Student: The target is a CR-type domain-containing protein from Planctomycetota.

Target sequence: MRPMNPRVKELQTVEVPCAFCGGKGRDAFGVMSWLSTCYVCFGRKEVSVVEPFKECRYCKGTGIEPKNGRVSCIVCKGYGVVHVEKQSTECPTCKGTAVNQGPASYCWPCHGKGEVPRG

Starting nanobody sequence: QVQLVESGGGLVQAGGSLRLSCAASGYGFYIYVMGWFRQAPGKEREGVAAMNWDNGRTLYADSVKGRFTISRDKGKNTVYLQMDSLKPEDTATYYCAALIYLEDGELYLQWGQGTQVTVSS

Co-folded model of the target and the binder:
Amino acid sequence: MRPMNPRVKELQTVEVPCAFCGGKGRDAFGVMSWLSTCYVCFGRKEVSVVEPFKECRYCKGTGIEPKNGRVSCIVCKGYGVVHVEKQSTECPTCKGTAVNQGPASYCWPCHGKGEVPRG
Amino acid sequence: QVQLVESGGGLVQAGGSLRLSCAASGYGFYIYVMGWFRQAPGKEREGVAAMNWDNGRTLYADSVKGRFTISRDKGKNTVYLQMDSLKPEDTATYYCAALIYLEDGELYLQWGQGTQVTVSS
């Protein structure tokens, strides 16, 4: 019997600029006046993202929640990007738009990513 | 509506420890940040520690770094403040605060009622 060579799930992450504060590390919208720093990155100016990743289609890369222009995007958590699987395809429900067709929220079947794993 | 309830305050001698708790209760809400403020008589309210709810990153006031630790139990919507090596200057009313987003799109900063911490020399 061959020894198993178990595949450890690798978390390959990179640092990207924090989209919510624009990489400045400051509280951009004054919602956390008791903190002077961005609550997404807490002054680090960068966030860690698992590869591969794409621009968040729900907030269009801004990291800002479309339903409220003063808080971090609920889909990407303020990062501006979301992790997607290497083999993914356009979400059939939203057709890649990442939004619910109606009174506005992110597309739940793809979790606002606009893509689903191919399988 | 969301309510924050603090507990764990009290009287302790210098060098001692206390653990504060703050539970958020209610429904239909999303927490972005939870944290702790304090206010001593005659002084302005100051931030002590804060935590990003999703990623767990923390921020501390310089005066408490290395002595205080903020932590959370996401399942209970509860934040904790472990306060070690307490000094008389830590004496204050400690307030829990949370940045809350409601399902209807409203955003507000919710405060607890406060809990007294007194550190005697």

Tutor: All the structures and binding effects we discuss are predicted by computer, and none is measured in a laboratory.

Student: Numbering each chain sequentially, the first step makes Y30R in the nanobody's CDR1 and L109E in CDR3. Y30 packs against target I74 and hydrogen-bonds to K77, while L109 rests on target W34. What happens?

Tutor: Predicted affinity rises, and this becomes the baseline. R30 keeps the I74 contact but not the K77 bond. E109 lies against target M32, S33 and W34, hydrogen-bonding to the backbone and side chain of S33. Those bonds plausibly outweigh a few contacts lost elsewhere, though the two mutations share the credit.

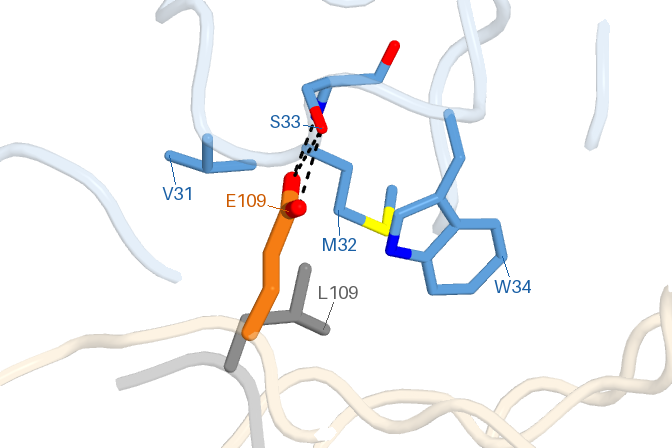
L109E by target V31, M32, S33 and W34, with the old side chain gray, the new one orange and the target blue. Each close-up shows one of several predicted models, with close polar atoms joined by dashes; a bond that most other predictions lack is treated as absent in the text.

Student: What about T58L in CDR2, where the threonine only grazes target F42?

Tutor: Predicted affinity is about the same, so the baseline stays. Leucine also just brushes F42, and its extra hydrophobic surface apparently finds little to cover.

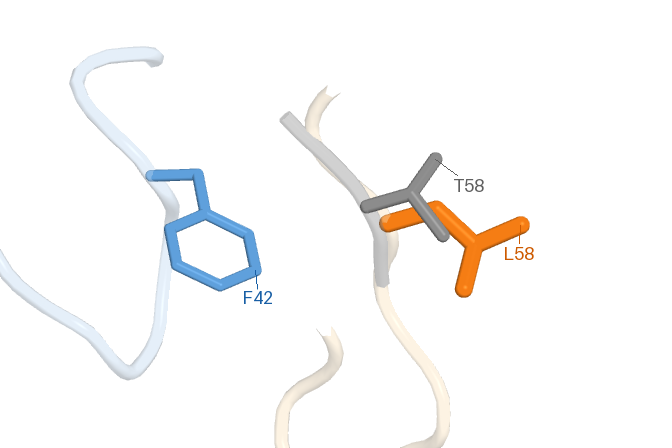
T58L beside target F42.

Student: Next come A50G in CDR2 and L99I in CDR3. A50 touches target F42, and L99 sits against target V31, M32 and Y39.

Tutor: The pair scores far below the baseline, with no reliable binding pose. Glycine removes a methyl group and isoleucine reshapes a hydrophobic contact, but this step cannot divide the blame.

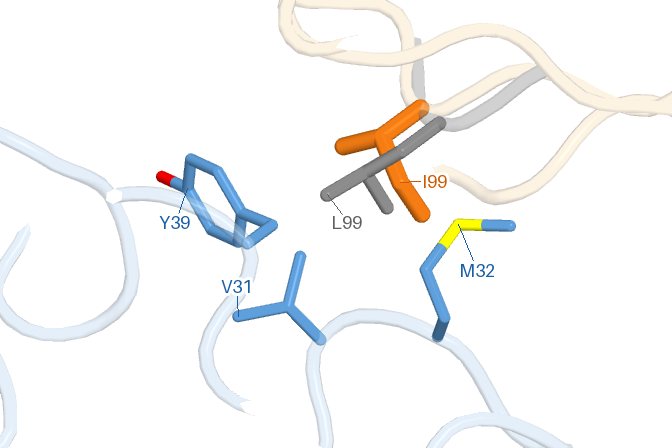
L99I with target V31, M32 and Y39.

Student: And L99D alone, against that same patch?

Tutor: Predicted affinity falls sharply, and again no trustworthy pose emerges. Aspartate is short and charged, so it would probably give up its surrounding water without finding a partner among those largely nonpolar side chains.

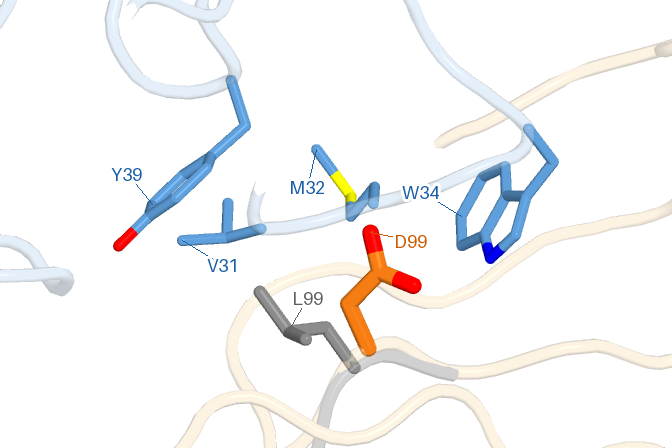
L99D, laid onto the earlier design's pose, near target V31, M32, W34 and Y39.

Student: How does L99I do by itself in place of that leucine?

Tutor: It is predicted to bind more weakly. I99 still touches target M32 but loses V31 and Y39. Isoleucine is as large and greasy as leucine but branches closer to the backbone, so shape seems to matter here. The drop is smaller than with A50G included, suggesting that the glycine adds its own cost.

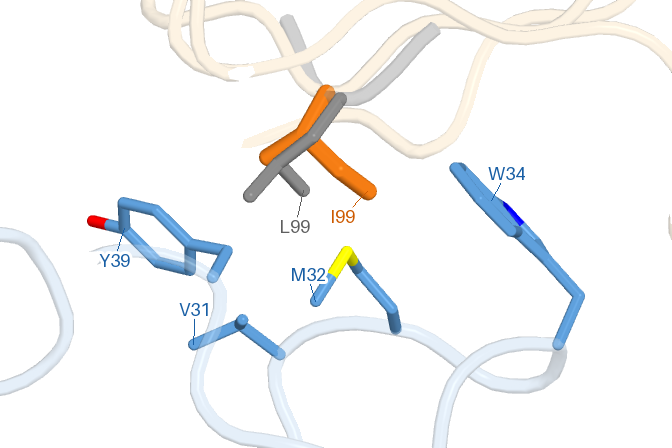
L99I among target V31, M32, W34 and Y39.

Student: Now Y32W in CDR1 joins A98R in CDR3. The tyrosine packs against target Y39 and V71, and the alanine hardly reaches target W34.

Tutor: This variant scores far below the baseline and has no dependable pose. Both side chains grow, and one gains a charge. Crowding is possible, but I cannot say which mutation is responsible.

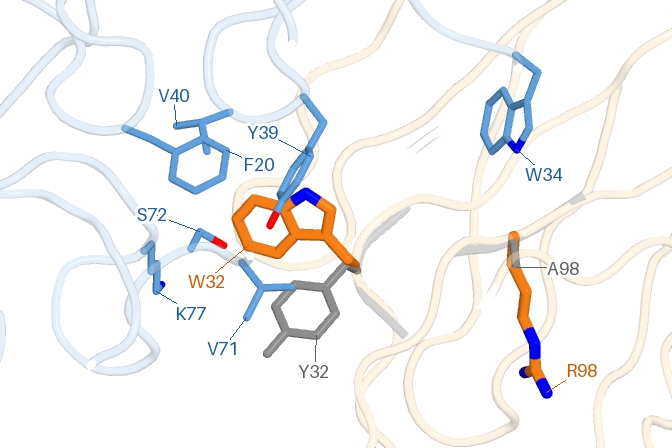
Y32W and A98R, laid onto the earlier design's pose, with target W34, Y39, V71 and S72 among the residues drawn.

Student: What does R57G do? That CDR2 arginine lies against target C41, F42 and R44, close to the positive charge of R44.

Tutor: It raises predicted affinity and becomes the new baseline. G57 makes only glancing contact with F42, so packing is actually lost. The likely gain is relief from repulsion between the two arginines: a residue can touch plenty of the target and still be a liability.

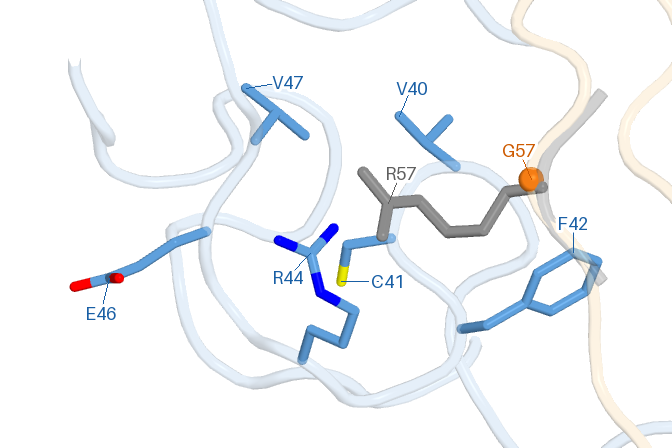
R57G near target C41, F42 and R44.

Student: Then come N52W and N55D, both in CDR2. N52 hydrogen-bonds to the backbone of target Y39 and packs against F42. N55 bonds to the backbone of target V40 and touches Y79.

Tutor: Predicted affinity falls a long way, with no credible pose to inspect. An asparagine amide can donate a hydrogen bond to a backbone carbonyl. Aspartate cannot, and tryptophan has a very different reach, so either mutation might disrupt this anchoring.

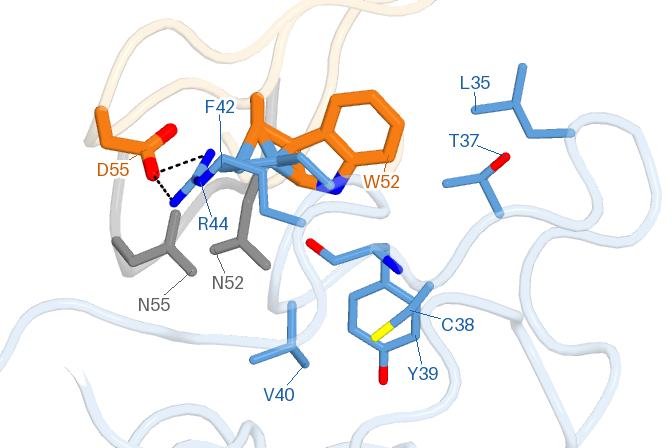
N52W and N55D with target Y39, V40, F42 and their neighbours.

Student: Suppose V33Y in CDR1 is paired with N55V. The nanobody's V33 nestles against target M32, W34 and Y39, and N55 has its bond to V40.

Tutor: The design is predicted to bind much more weakly, and its placement is unresolved. Tyrosine may be too large for the valine's space, while valine at 55 has no side-chain group for hydrogen bonding. Their separate effects are unknown.

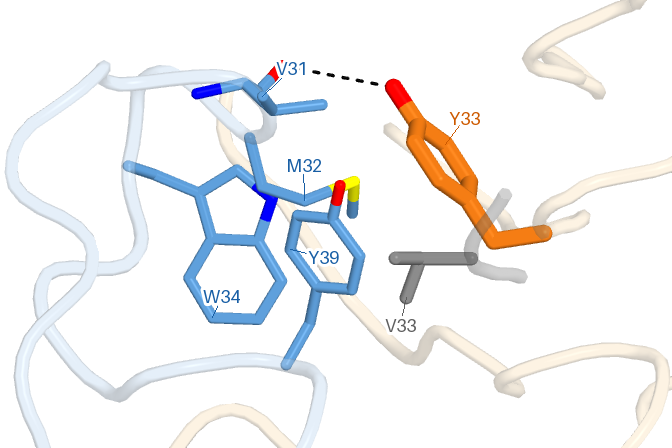
V33Y with target V31, M32, W34 and Y39.

Student: What about L59R, at a CDR2 leucine that leans on target F42?

Tutor: It scores level with the baseline and is not kept. R59 retains F42 and adds packing and a hydrogen bond with target T37. The extra contacts bring no clear gain, perhaps because ordering and partly dehydrating a long charged side chain costs as much as they return.

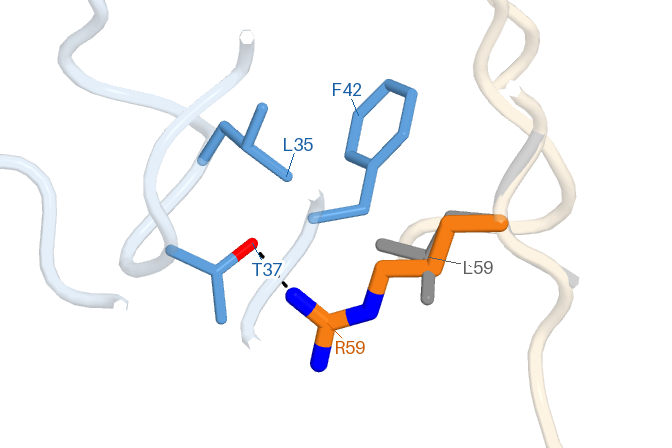
L59R near target L35, T37 and F42.

Student: Next are Y32H and N52D. The tyrosine still contacts target Y39 and V71, and the asparagine contacts F42 and the Y39 backbone.

Tutor: There is a large fall in predicted affinity, and no pose can be trusted. Histidine offers less hydrophobic surface, and aspartate lacks the amide's hydrogen-bond donor. Either could contribute.

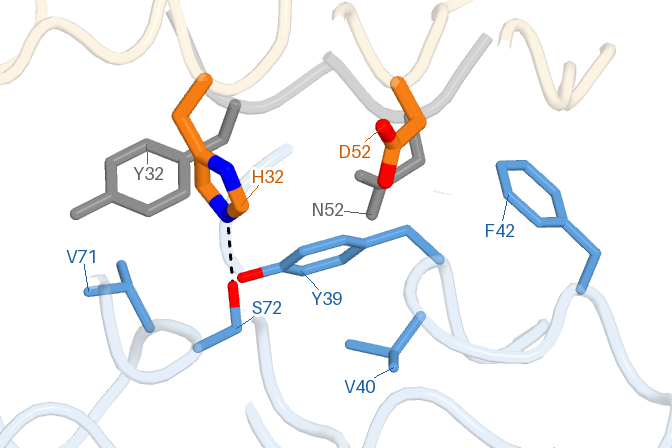
Y32H and N52D with target Y39, V40, F42, V71 and S72.

Student: How about R30I with L107I? R30 packs against target I74, and L107, in CDR3, against target V31 and V71.

Tutor: Together they score below the baseline. I30 keeps I74, while I107 holds V71 but trades V31 for N68. The nanobody's L99 also loses V31, and its Y101 loses N68. Hydrogen bonds appear to target S72 and Y79, but apparently do not make up for the disturbed CDR3 packing.

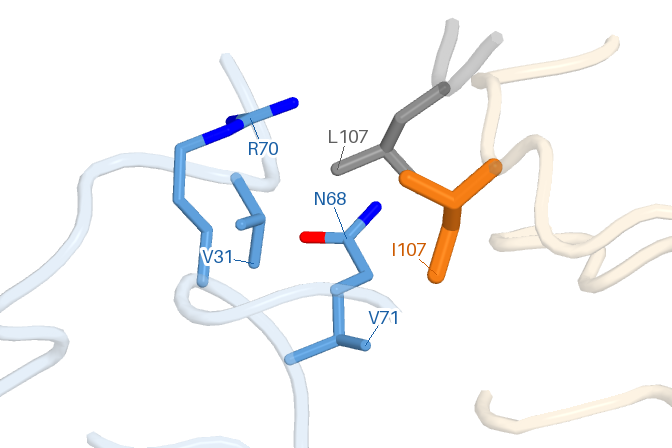
L107I with target V31, N68, R70 and V71.

Student: Now take A50P and L99Y, replacing the alanine on target F42 and the leucine on target V31, M32 and Y39.

Tutor: Predicted affinity falls steeply. The pose shifts, with P50 meeting target W34 instead, and Y99 keeping V31 and M32 but missing Y39. Nanobody L107 loses V31, and E109 loses M32. A bulky ring or a rigid proline may prevent the original seating.

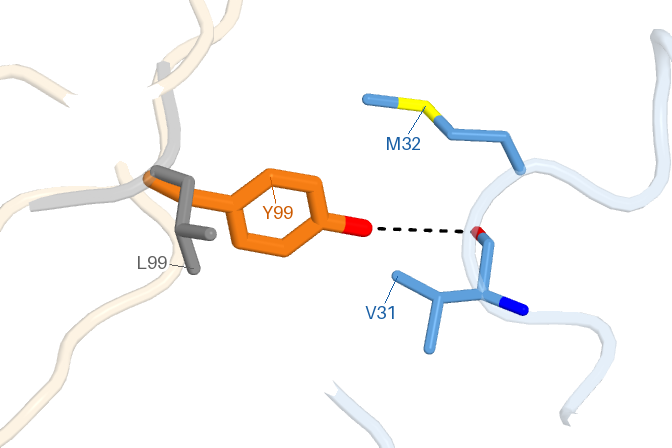
L99Y by target V31 and M32, with the old binder laid onto the new pose.

Student: What follows from N55G plus E109L? N55 contacts target Y79 and the V40 backbone. E109 packs along target M32, S33 and W34, now hydrogen-bonding to both S33 and W34.

Tutor: This version is predicted to bind more weakly. G55 only skims target K77 and Y79, and L109 scarcely meets W34, which the nanobody's V33 also loses. Both positions give up their hydrogen bonds, a likely cause, though their shares cannot be separated.

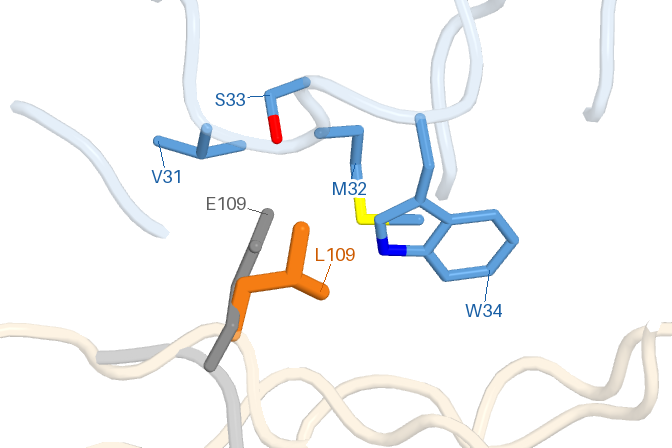
E109L beside target V31, M32, S33 and W34.

Student: Then we have Y32L with D104T. Y32 lies against target Y39 and V71, while D104 in CDR3 has no consistent target contact.

Tutor: The pair scores above the baseline and replaces it. L32 keeps both contacts, and T104 still has no steady partner. Nearby, nanobody R30 gains a hydrogen bond to the target's S72 backbone, Y101 packs against V71, and the G105 backbone bonds to N68. The smaller leucine may let the loops settle closer, but threonine could also be reshaping CDR3.

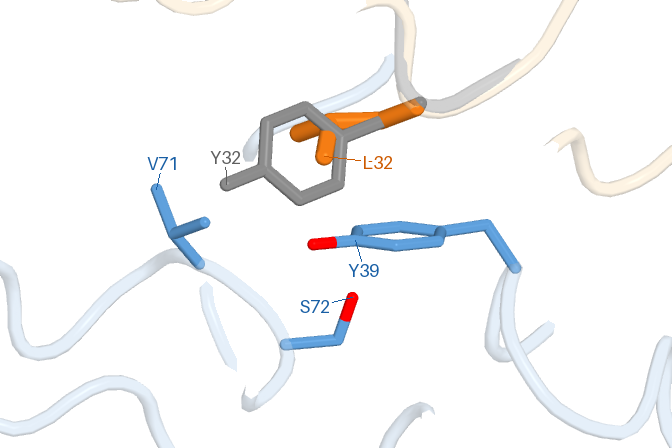
Y32L with target Y39, V71 and S72.

Student: What of N52D together with L99M? N52 has its F42 contact and Y39 backbone bond, and L99 now packs against target M32 and Y39.

Tutor: Predicted affinity falls far below the baseline. D52 keeps F42 but loses the hydrogen bond. M99 touches V31 and M32 but not Y39, and nanobody E109 slips off M32. Both mutations loosen the hold on target Y39, which probably explains much of the loss.

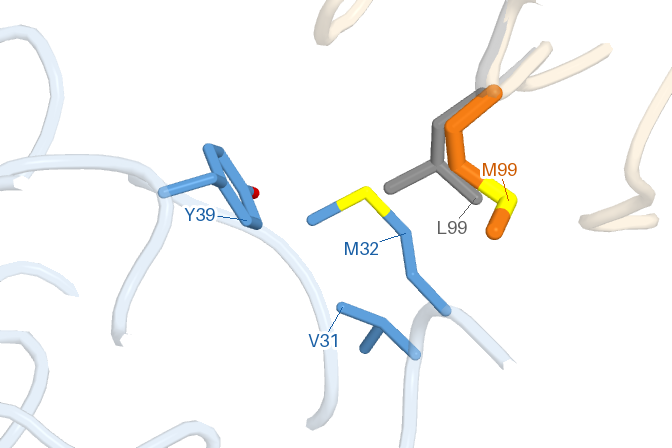
L99M near target V31, M32 and Y39.

Student: Next, R30E and L32F. R30 touches target I74 and bonds to the S72 backbone, and L32 sits against target Y39 and V71.

Tutor: The result is predicted to bind far more weakly. E30 forms a salt bridge with target K77, but the pose shifts and F32 lands on I74, away from Y39 and V71. CDR2 loses contacts with F42, R44 and Y79 while picking up others. An attractive charge pair seemingly cannot pay for that rearrangement.

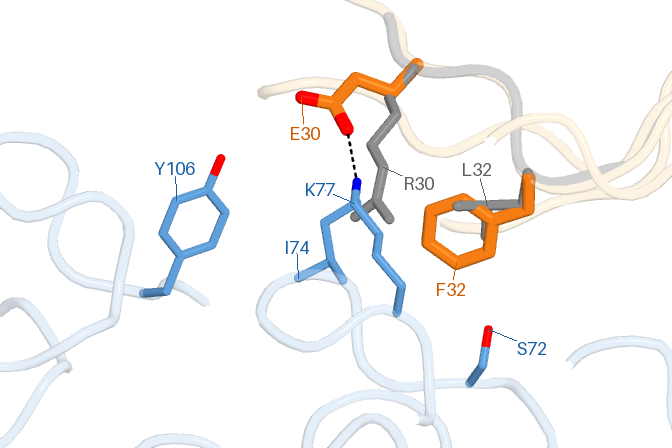
R30E and L32F near target S72, I74 and K77, with the old binder laid onto the new pose.

Student: And L32R alone, at that spot on target Y39 and V71?

Tutor: Predicted affinity holds roughly steady, so leucine stays. R32 preserves both contacts, probably through its long nonpolar stem, and hydrogen-bonds to the backbone and side chain of target S72. Nanobody R30 loses its own S72 bond, so despite some added contacts elsewhere, this looks largely like an exchange.

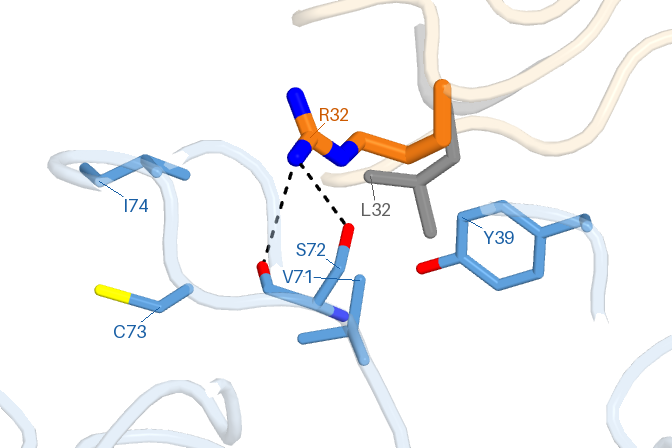
L32R with target Y39, V71, S72, C73 and I74.

Student: What happens with G57P and E109L? G57 just brushes target F42, while E109 packs along target M32, S33 and W34 and bonds to the latter two.

Tutor: They score well below the baseline, a large drop. P57 packs against F42, but L109 has no stable contact, and nanobody V33 and W111 both lose W34. N55 also swaps its V40 backbone bond for one to K77. Proline may distort CDR2, and losing the glutamate again seems to loosen the grip around W34.

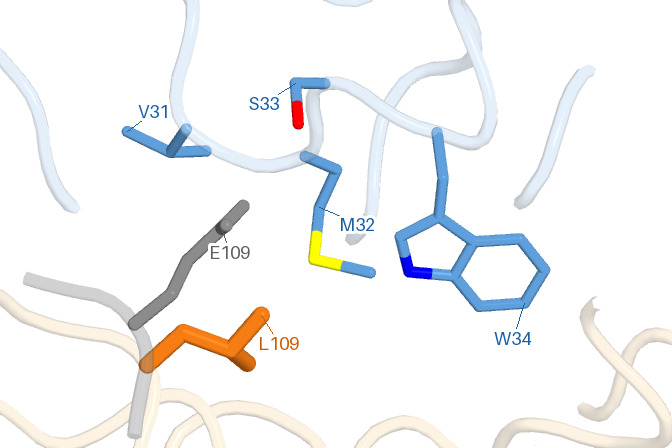
E109L with target V31, M32, S33 and W34.

Student: Which design comes out best overall?

Tutor: The one carrying Y30R, Y32L, R57G, D104T and L109E. Its predicted affinity is far above the starting nanobody's, although the modelled interface is only moderately confident.

Its sequence: QVQLVESGGGLVQAGGSLRLSCAASGYGFRILVMGWFRQAPGKEREGVAAMNWDNGGTLYADSVKGRFTISRDKGKNTVYLQMDSLKPEDTATYYCAALIYLETGELYEQWGQGTQVTVSS

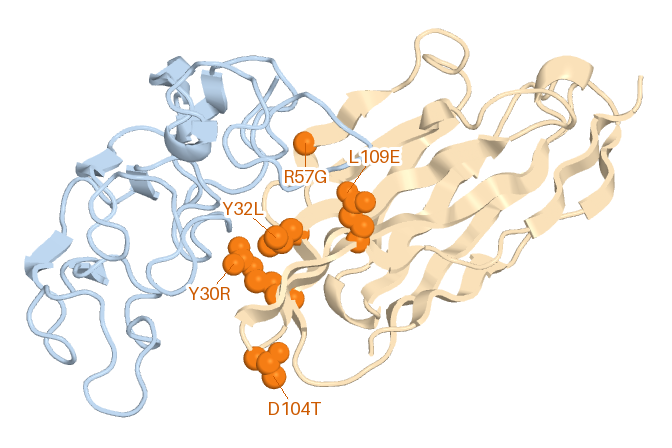
The whole final complex, with the target pale blue, the nanobody pale orange and side chains that differ from the start as orange spheres.

Student: So what does this target want from a binder?

Tutor: The predictions favor well-fitted hydrophobic packing on its loops, bordered by hydrogen bonds. Leucine at nanobody position 99, against target M32 and Y39, is the clearest preference, since even isoleucine scores lower. V33 packs against target W34 and Y39, and L107 against V31 and V71. Position 32 needs to cover Y39 and V71, which leucine and arginine do about equally well.

Among polar residues, the predictions favor glutamate at 109 for target S33 and W34, asparagines at 52 and 55 for the Y39 and V40 backbone, and arginine at 30 by S72 and I74. Those preferences rest on paired mutations, so they are less certain. Positions 58 and 59 tolerate the substitutions tried.

The predictions argue against a positive charge at 57 near target R44, where glycine does better, and against a negative charge at 99. They also disfavor combinations that add bulk at 33 or 99, or that gain a new contact at the expense of the hold on target Y39 and W34.